# Mutating a nanobody against a DUF116 protein

The target was a bacterial DUF116 domain-containing protein, possibly one domain of it.

Target sequence: MLFSSFKKDTKEGLQRTIIRLNNGLVLREGHRTKKILLLLPHCLQIDKCDIRITHNIYNCKRCGRCEIKDLINIADEYNLNLSIATGGTLARKIVMEVRPDAIVAVACERDLSSGIVDIYPMPVIGIPNERPYGPCFNTQVDLKRVNEAILSLCKDVI

Starting nanobody, numbered sequentially along the chain: QVQLVESGGGSVQAGGSLRLSCAASGSISSILAMGWYRQAPGKQRELVAAIYDDGRTKYADFVKGRFTISRDNAKNTVYLQMNSLKPEDTAVYYCKAAIEGEDVYGLIVRYWGQGTQVTVSS

A model of the two together, with the target as the first chain:
């Protein structure tokens, strides 16, 4: 128990550090990015919603019971490409089809840290989701962090 | 939270000099950049100068070598030395800081100062 818990905490700590260092490096480059992909995990959709949004997030009826509505509004405001990925294979396929200049990705720390390495040198800003009910279930994201990431890709840090 | 406090503004004759200072205080983790913007009445706020954590500097074209930005990392303070001032430089000057948020996985939080008036008379 203790050794398993200790190893898990250390691994998550390394994943968070990778994300933090990566985001800092991407943001310090001061790119003016034209084509941004906002890439979301399916688990942001509330489990009781039966609407299939994986292949077309705009199927969402914007009821407001989960943050998908708010993320669509953000994507519309900044004219972003917006997609949901159910795993790393689909995420890579979406990136290859969209061919963005940079990605803002919402996922757990493990998937973010793995994805950052997997698609290098494509710039990615990783935003860990919040998991009040455990992994992969009715997760949330801090919308302010999403907005800040988008703005930072569009403008110099200053 | 972080507060930016500007000082050094005031009135000066054309050709004169002023030195602006901006001190950052509060819960500061890592300052990625600090800089100065200005806003004249009826105009949009525009960048004047910025300095980055790696020492790199950036100046607006209208500065034309008249202004110098510098920093004191120990005091979390940025300075703007403004020489050869012109009436066109009259504006409110705002300090801006981009600071890495430790709780936000290296995302940036941007702070503005209250502004300091610079007035250059003919």
């Amino acid at each position: 128990m203790l050794f398993s818990s200790f190893k898990k905490d250390t691994k998550e700590g390394l994943q968070r550090t990778i994300i933090r260092l990566n985001n800092g490096l991407v943001l310090r480059e001061g790119h003016r990015t034209k084509k941004i992909l906002l890439l979301l995990p399916h688990c942001l959709q509330i489990d009781k919603c039966d609407i299939r949004i994986t292949h077309n997030i705009y199927n969402c009826k914007r009821c407001g019971r989960c943050e998908i509505k708010d993320l669509i509004n953000i994507a519309d405001e900044y004219n972003l490409n917006l997609s949901i990925a159910t795993g790393g294979t689909l995420a890579r396929k979406i990136v290859m089809e969209v061919r963005p200049d940079a990605i803002v990705a919402v996922a757990c720390e493990r998937d973010l840290s793995s994805g950052i390495v997997d698609i290098y040198p494509m710039p990615v800003i990783g935003i860990p989701n919040e998991r009040p009910y455990g992994p992969c279930f009715n997760t949330q994201v801090d919308l302010k962090r999403v907005n800040e990431a988008i703005l930072s890709l569009c403008k110099d840090v200053i | 939270q972080v507060q930016l406090v500007e000082s050094g503004g005031g009135s000066v004759q054309a050709g004169g000099s002023l030195r602006l200072s901006c001190a950052a205080s509060g819960s500061i983790s890592s300052i990625l950049a600090m800089g100065w913007y200005r806003q004249a009445p009826g105009k949009q706020r525009e960048l004047v100068a910025a300095i980055y954590d790696d020492g790199r500097t950036k100046y607006a074209d209208f500065v034309k070598g008249r202004f110098t930005i510098s920093r004191d990392n120990a005091k979390n303070t940025v300075y703007l030395q403004m020489n050869s001032l012109k009436p066109e430089d009259t504006a409110v000057y705002y300090c801006k800081a981009a600071i890495e948020g430790e709780d936000v996985y290296g995302l940036i939080v941007r702070y503005w100062g209250q502004g300091t008036q610079v007035t250059v008379s003919s």

All structures and binding effects here came from computational predictions of the complex, and none was measured.

1. The first candidate changed alanine 98 to glutamine and glycine 106 to arginine, both in the nanobody's CDR3. It ranked worse than the starting design. Ala98 had rested against the target's Val157, while Gly106 had only grazed the target's Arg20, Gly24 and Leu27. The new complex could not be placed with confidence. Crowding at Val157 or charge repulsion near Arg20 could have been responsible, but neither mutation was tested alone.

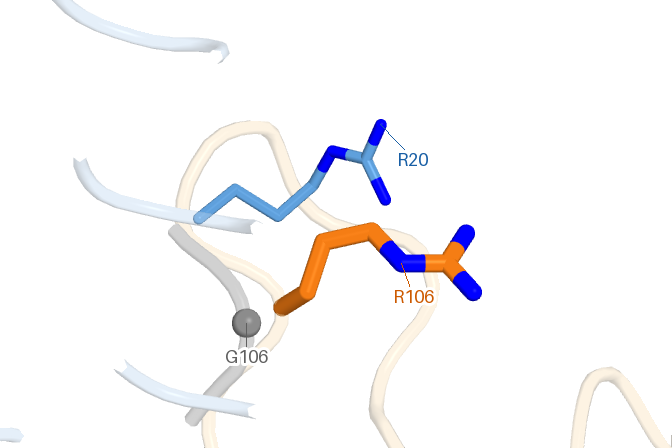
Glycine 106 to arginine beside the target's Arg20, with the old side chain in gray, the new one in orange and the target in blue. Throughout, dashed lines are the polar contacts of just the one model drawn; the discussion ignores those that don't recur across predictions.

2. Glycine 106 to isoleucine, on its own, was predicted to boost binding greatly. Ile106 made no lasting contact with the target, so direct packing did not explain the gain. Around it, the binder's Val104 took over from Tyr105 against the target's Ile19, and contacts formed from Ala98 to the target's Ile158 and from Asp53 to its Arg28. Tyr105 lost a backbone hydrogen bond to the target's Asn23, and Tyr52 left Val157. Replacing flexible glycine with a branched residue may have favored a better-fitting CDR3 shape. This candidate became the parent.

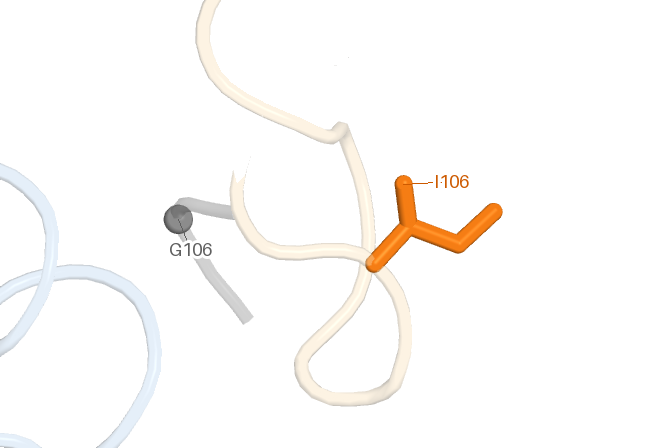
Glycine 106 to isoleucine, with the old binder laid onto the new pose and no target residue close enough to draw.

3. Leucine 32 to isoleucine in CDR1, paired with aspartate 53 to glutamate in CDR2, came out behind in the prediction. Leu32 had packed against the target's Leu27 and Arg28, which Ile32 only brushed. Glu53 kept both the packing and the salt bridge with Arg28. Isoleucine branches closer to the backbone than leucine, so poorer reach at position 32 seemed the likelier cost, though contacts from the binder's Ala98 and Tyr105 also dropped away. The parent was kept.

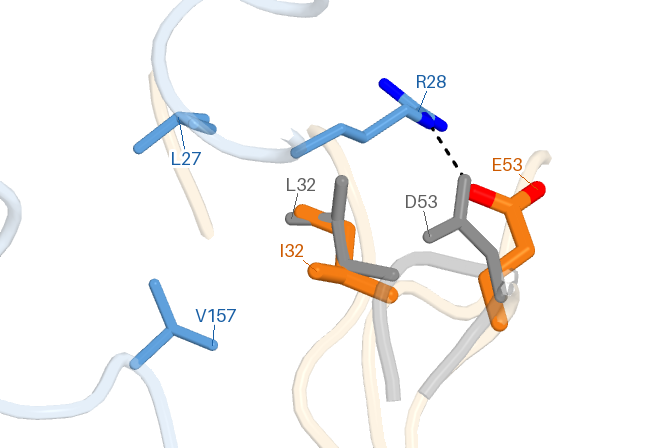
Leucine 32 to isoleucine and aspartate 53 to glutamate, with the target's Leu27, Arg28 and Val157.

4. With serine 30 to glycine in CDR1 and alanine 50 to tyrosine in CDR2, predicted affinity decreased. Gly30 could not make the serine's hydrogen bond to the target's Arg28. Tyr50 kept the alanine's contact with the target's Ile158 and added packing and a hydrogen bond to Asp156. However, the binder's framework Tyr37 lost its hydrogen bond to the Ile158 backbone, and Tyr52 lost its packing there. The larger ring may have disturbed its neighbors, and neither mutation was retained.

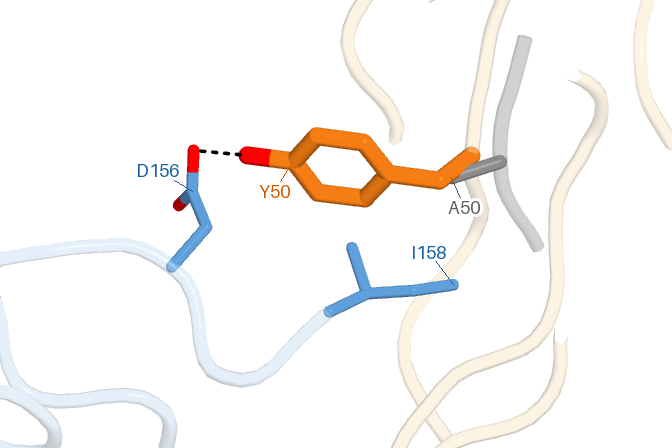
Alanine 50 to tyrosine, with the target's Asp156 and Ile158.

5. Tyrosine 105 to proline and isoleucine 108 to valine, both in CDR3, had a strongly negative predicted effect. Tyr105 had packed against and hydrogen-bonded with the target's Arg16 and Arg145, the latter through its own backbone. Ile108 had covered the target's Leu27 and Val157. No reliable pose emerged for this candidate. Proline restricts the backbone and lacks an amide hydrogen, while valine offers less hydrophobic surface, so either could have unsettled the loop. The parent stood.

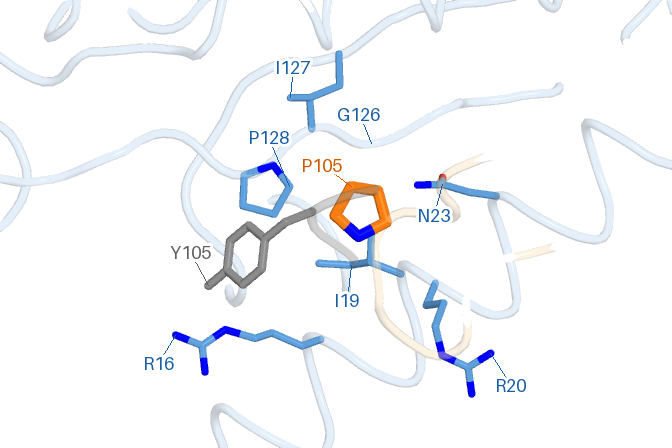
Tyrosine 105 to proline, laid onto the parent's pose, with target residues including Arg16, Ile19, Arg20 and Pro128.

6. Serine 29 to arginine in CDR1, tyrosine 52 to histidine in CDR2 and tyrosine 105 to aspartate in CDR3 together ranked better. Asp105 formed salt bridges with the target's Arg16 and Arg145 and kept the backbone hydrogen bond to Arg145, while the binder's Asp103 also paired with Arg16. Arg29 made a backbone hydrogen bond to the target's Arg28, where serine had made no stable contact. His52 held on to the target's Asp156 but gave up Ile158. An acid between arginines was an appealing explanation, although the credit belonged to the set. All three mutations entered the new parent.

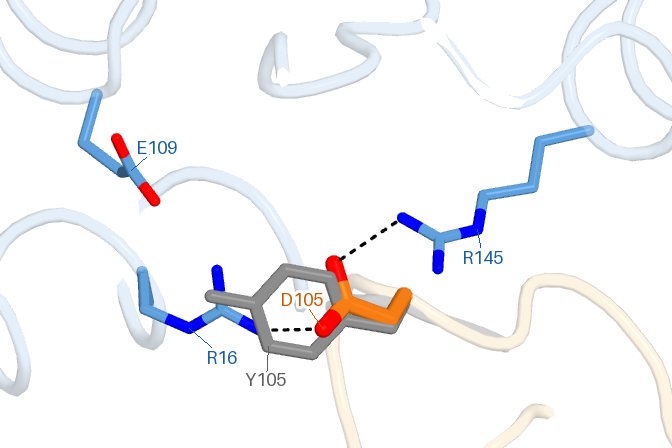
Tyrosine 105 to aspartate, with the target's Arg16, Glu109 and Arg145.

7. Glutamate 102 to aspartate in CDR3 left predicted binding about the same. Glu102 had used its backbone to hydrogen-bond with the target's Arg20, whereas Asp102 made only glancing contact. That bond apparently mattered little, at least while the negative charge remained. The parent kept its glutamate.

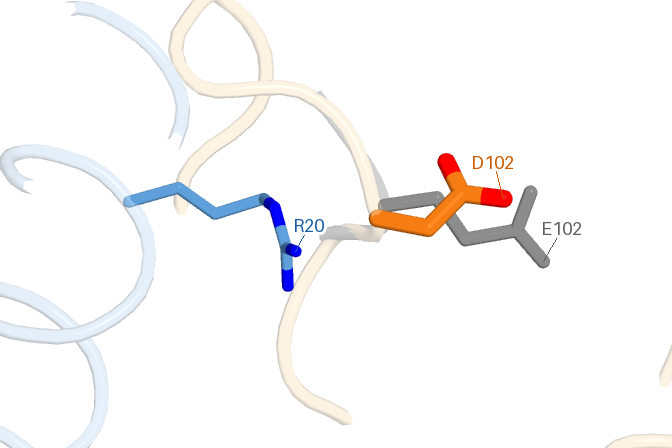
Glutamate 102 to aspartate, with the target's Arg20.

8. This candidate combined glutamate 102 to tryptophan, aspartate 105 to glutamate and leucine 107 to serine, all in CDR3. It fell far behind in the prediction, and its pose was too uncertain to read. In the parent, Leu107 had nestled among the target's Asn23, Leu27, Ile125, Glu148 and Ala149, a space that small, polar serine would fill poorly. Bulk near the target's Arg20, or a longer acid between its Arg16 and Arg145, might also have hurt. None was carried forward.

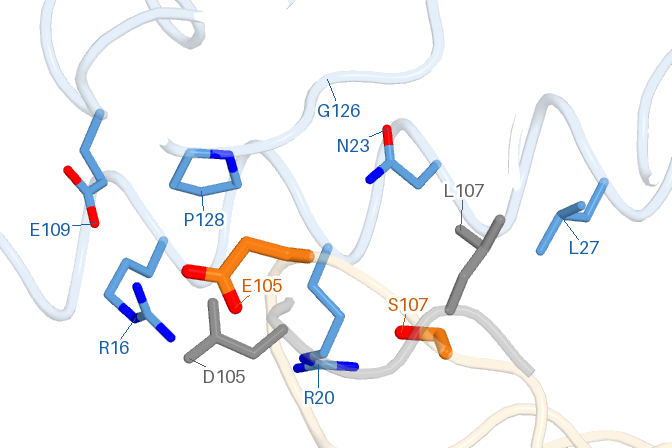
Aspartate 105 to glutamate and leucine 107 to serine, laid onto the parent's pose, with target residues including Arg16, Asn23 and Leu27.

9. Glutamate 102 to serine with arginine 110 to asparagine, also in CDR3, was predicted to diminish binding. Arg110 had made a salt bridge with the target's Glu148 and a hydrogen bond to the Val157 backbone. The shorter, neutral Asn110 made neither, and Ser102 scarcely reached the target's Arg20. CDR2 picked up contacts with the target's Lys155, but the binder's Leu32 and Tyr37 lost theirs. The missing arginine was the more obvious suspect, and the parent stayed.

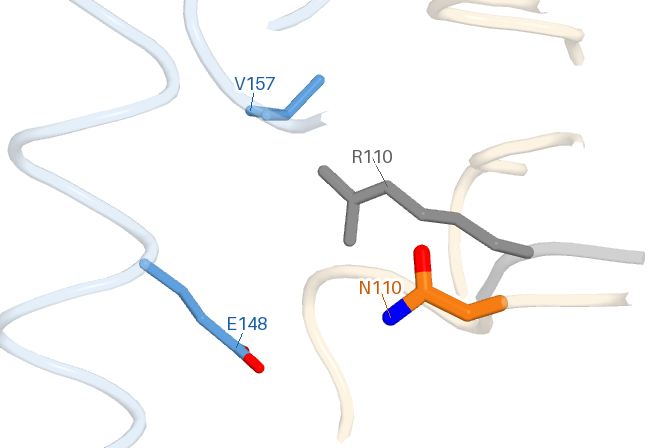
Arginine 110 to asparagine, with the target's Glu148 and Val157.

10. The predicted effect of serine 30 to histidine in CDR1 and aspartate 53 to threonine in CDR2 was positive. His30 packed against the target's Arg28, which the serine had only skimmed in this parent, and Thr53 replaced a salt bridge to that arginine with packing. The binder's His52 shifted its packing from the target's Asp156 to Arg28 and Gly30. Arginine has a long hydrocarbon stem and a flat tip, so surrounding it may have been worth more than another charge pair, especially as the binder's Glu100 could supply one. The pair defined the new parent.

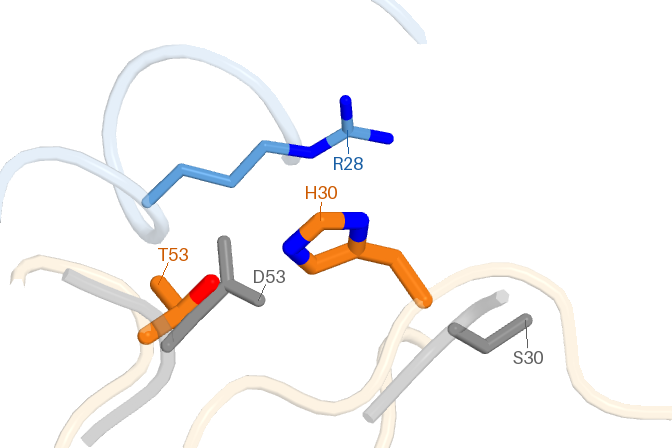
Aspartate 53 to threonine and serine 30 to histidine, with the target's Arg28.

11. When CDR3 took leucine 107 to valine and isoleucine 108 to valine, predicted affinity decreased sharply. Val107 still touched the target's Leu27 and Glu148 but no longer reached Asn23, Ile125 or Ala149. Val108 kept Leu27 and lost Val157. Both side chains remained hydrophobic, which suggested that this surface needed their length as well. The parent was unchanged.

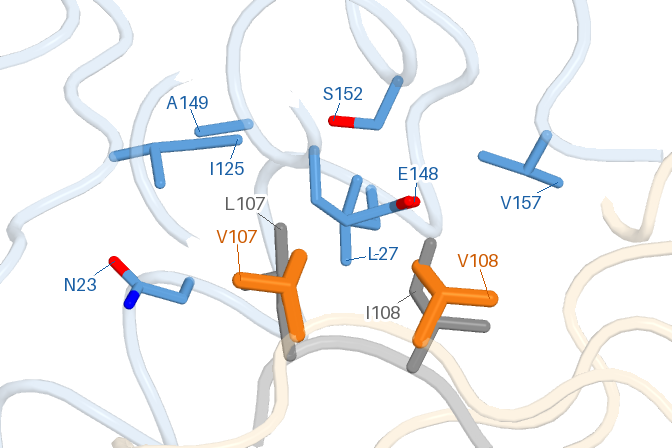
Leucine 107 to valine and isoleucine 108 to valine, with target residues including Asn23, Leu27, Ile125, Ala149 and Val157.

12. Arginine 29 to serine, histidine 30 to serine and threonine 53 to aspartate restored starting residues in CDR1 and CDR2. The candidate ranked worse. Arg29 had been packing against the target's Arg20 despite their like charges, and His30 against its Arg28, whereas both serines merely grazed Arg28. Asp53 regained its salt bridge to Arg28, but that and the relief from repulsion apparently could not make up for the lost packing. The reversions were dropped.

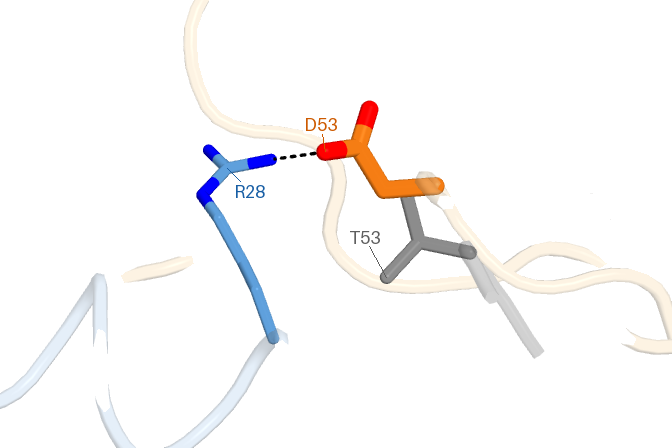
Threonine 53 to aspartate, with the target's Arg28.

13. Another set of reversions, threonine 53 to aspartate and aspartate 105 to tyrosine, had a negative predicted effect. This time Asp53 hardly met the target's Arg28, and the binder's His52 lost its packing there. Tyr105 lay against the target's Arg16 and Arg145 and preserved the backbone hydrogen bond, but the salt bridges from both position 105 and Asp103 were gone. This fitted a preference for acid at 105 without isolating it. The parent held.

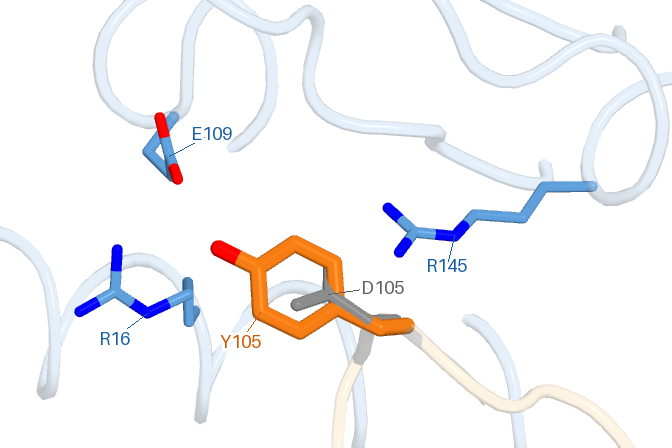
Aspartate 105 to tyrosine, with the target's Arg16, Glu109 and Arg145.

14. Aspartate 105 to proline plus leucine 107 to serine was predicted to diminish binding severely. Pro105 packed against the target's Ile127, Pro128 and Arg145 but made none of the aspartate's polar contacts. Ser107 lost the leucine's packing and only brushed Arg145. The whole pose shifted, breaking even the distant links from the binder's Tyr37 and Lys58 to the target's Ile158 and Asp156. This stretch of CDR3 seemed to help position the entire nanobody, and both mutations were discarded.

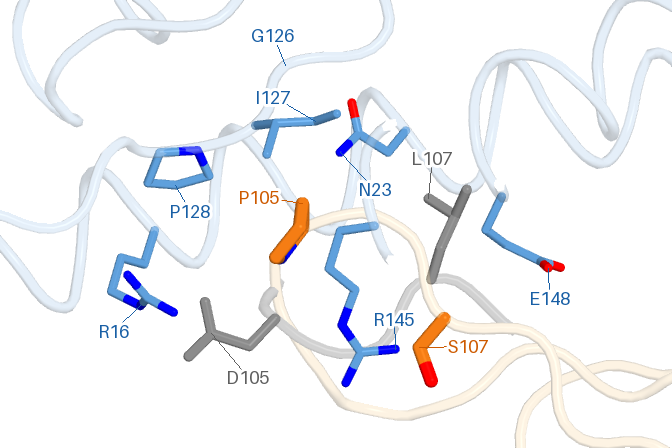
Aspartate 105 to proline and leucine 107 to serine, with target residues including Arg16, Ile127, Pro128 and Arg145.

15. Aspartate 54 to asparagine and arginine 56 to histidine, both in CDR2, came out ahead in the prediction. Asp54 had hovered near the target's Arg28, Glu29 and Gly30, while Asn54 hydrogen-bonded to the Glu29 backbone. An amide can donate such a bond and avoids placing negative charge beside a glutamate, which may have helped. His56 gave up the arginine's salt bridge to the target's Asp156 and found no steady partner, so the contacts offered no reason for it to be beneficial. Both mutations were kept.

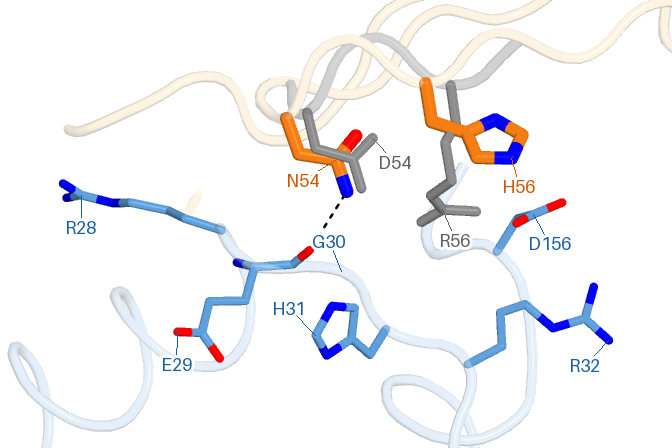
Aspartate 54 to asparagine and arginine 56 to histidine, with target residues including Arg28, Glu29, Gly30 and Asp156.

Candidate 15 was the best overall, with a confidently modelled interface and a far better predicted ranking than the start. It carried Arg29, His30, His52, Thr53, Asn54, His56, Asp105 and Ile106.

Final sequence: QVQLVESGGGSVQAGGSLRLSCAASGSIRHILAMGWYRQAPGKQRELVAAIHTNGHTKYADFVKGRFTISRDNAKNTVYLQMNSLKPEDTAVYYCKAAIEGEDVDILIVRYWGQGTQVTVSS

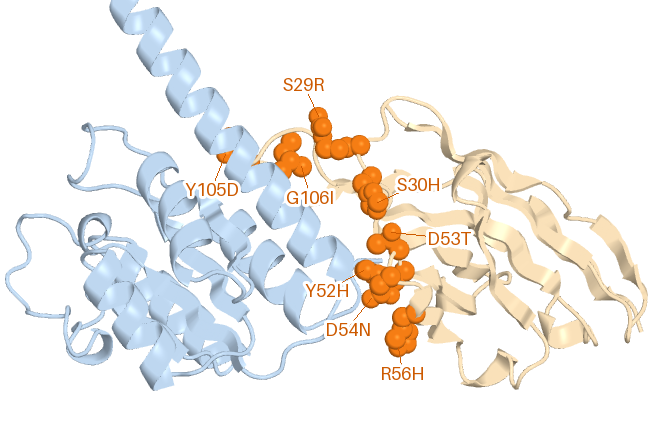
The final complex, with the target in pale blue, the binder in pale orange and the side chains that differ from the start as orange spheres.

For this target, the predictions favored a CDR3 with full-length hydrophobic side chains: Leu107 against the target's Leu27, Ile125 and Ala149, and Ile108 across its Leu27 and Val157. They favored the binder's Asp103 and Asp105 near the target's Arg16 and Arg145, and Arg110 opposite its Glu148. Isoleucine at binder position 106 gave the only gain traceable to a single mutation, probably through loop shape.

Around the target's Arg28, the preferred arrangement was packing from the binder's His30, Leu32, His52 and Thr53, with Glu100 supplying the charge and Asn54 bonding to the target backbone nearby. The binder's Tyr37, Lys58 and Lys96 held the target's tail at Asp156 and Ile158.

The predictions argued against smaller residues at binder positions 107 and 108, proline at 105, a large ring at 50 and loss of the arginine at 110. Each was tried only alongside other mutations, so these warnings apply most firmly to the combinations tested.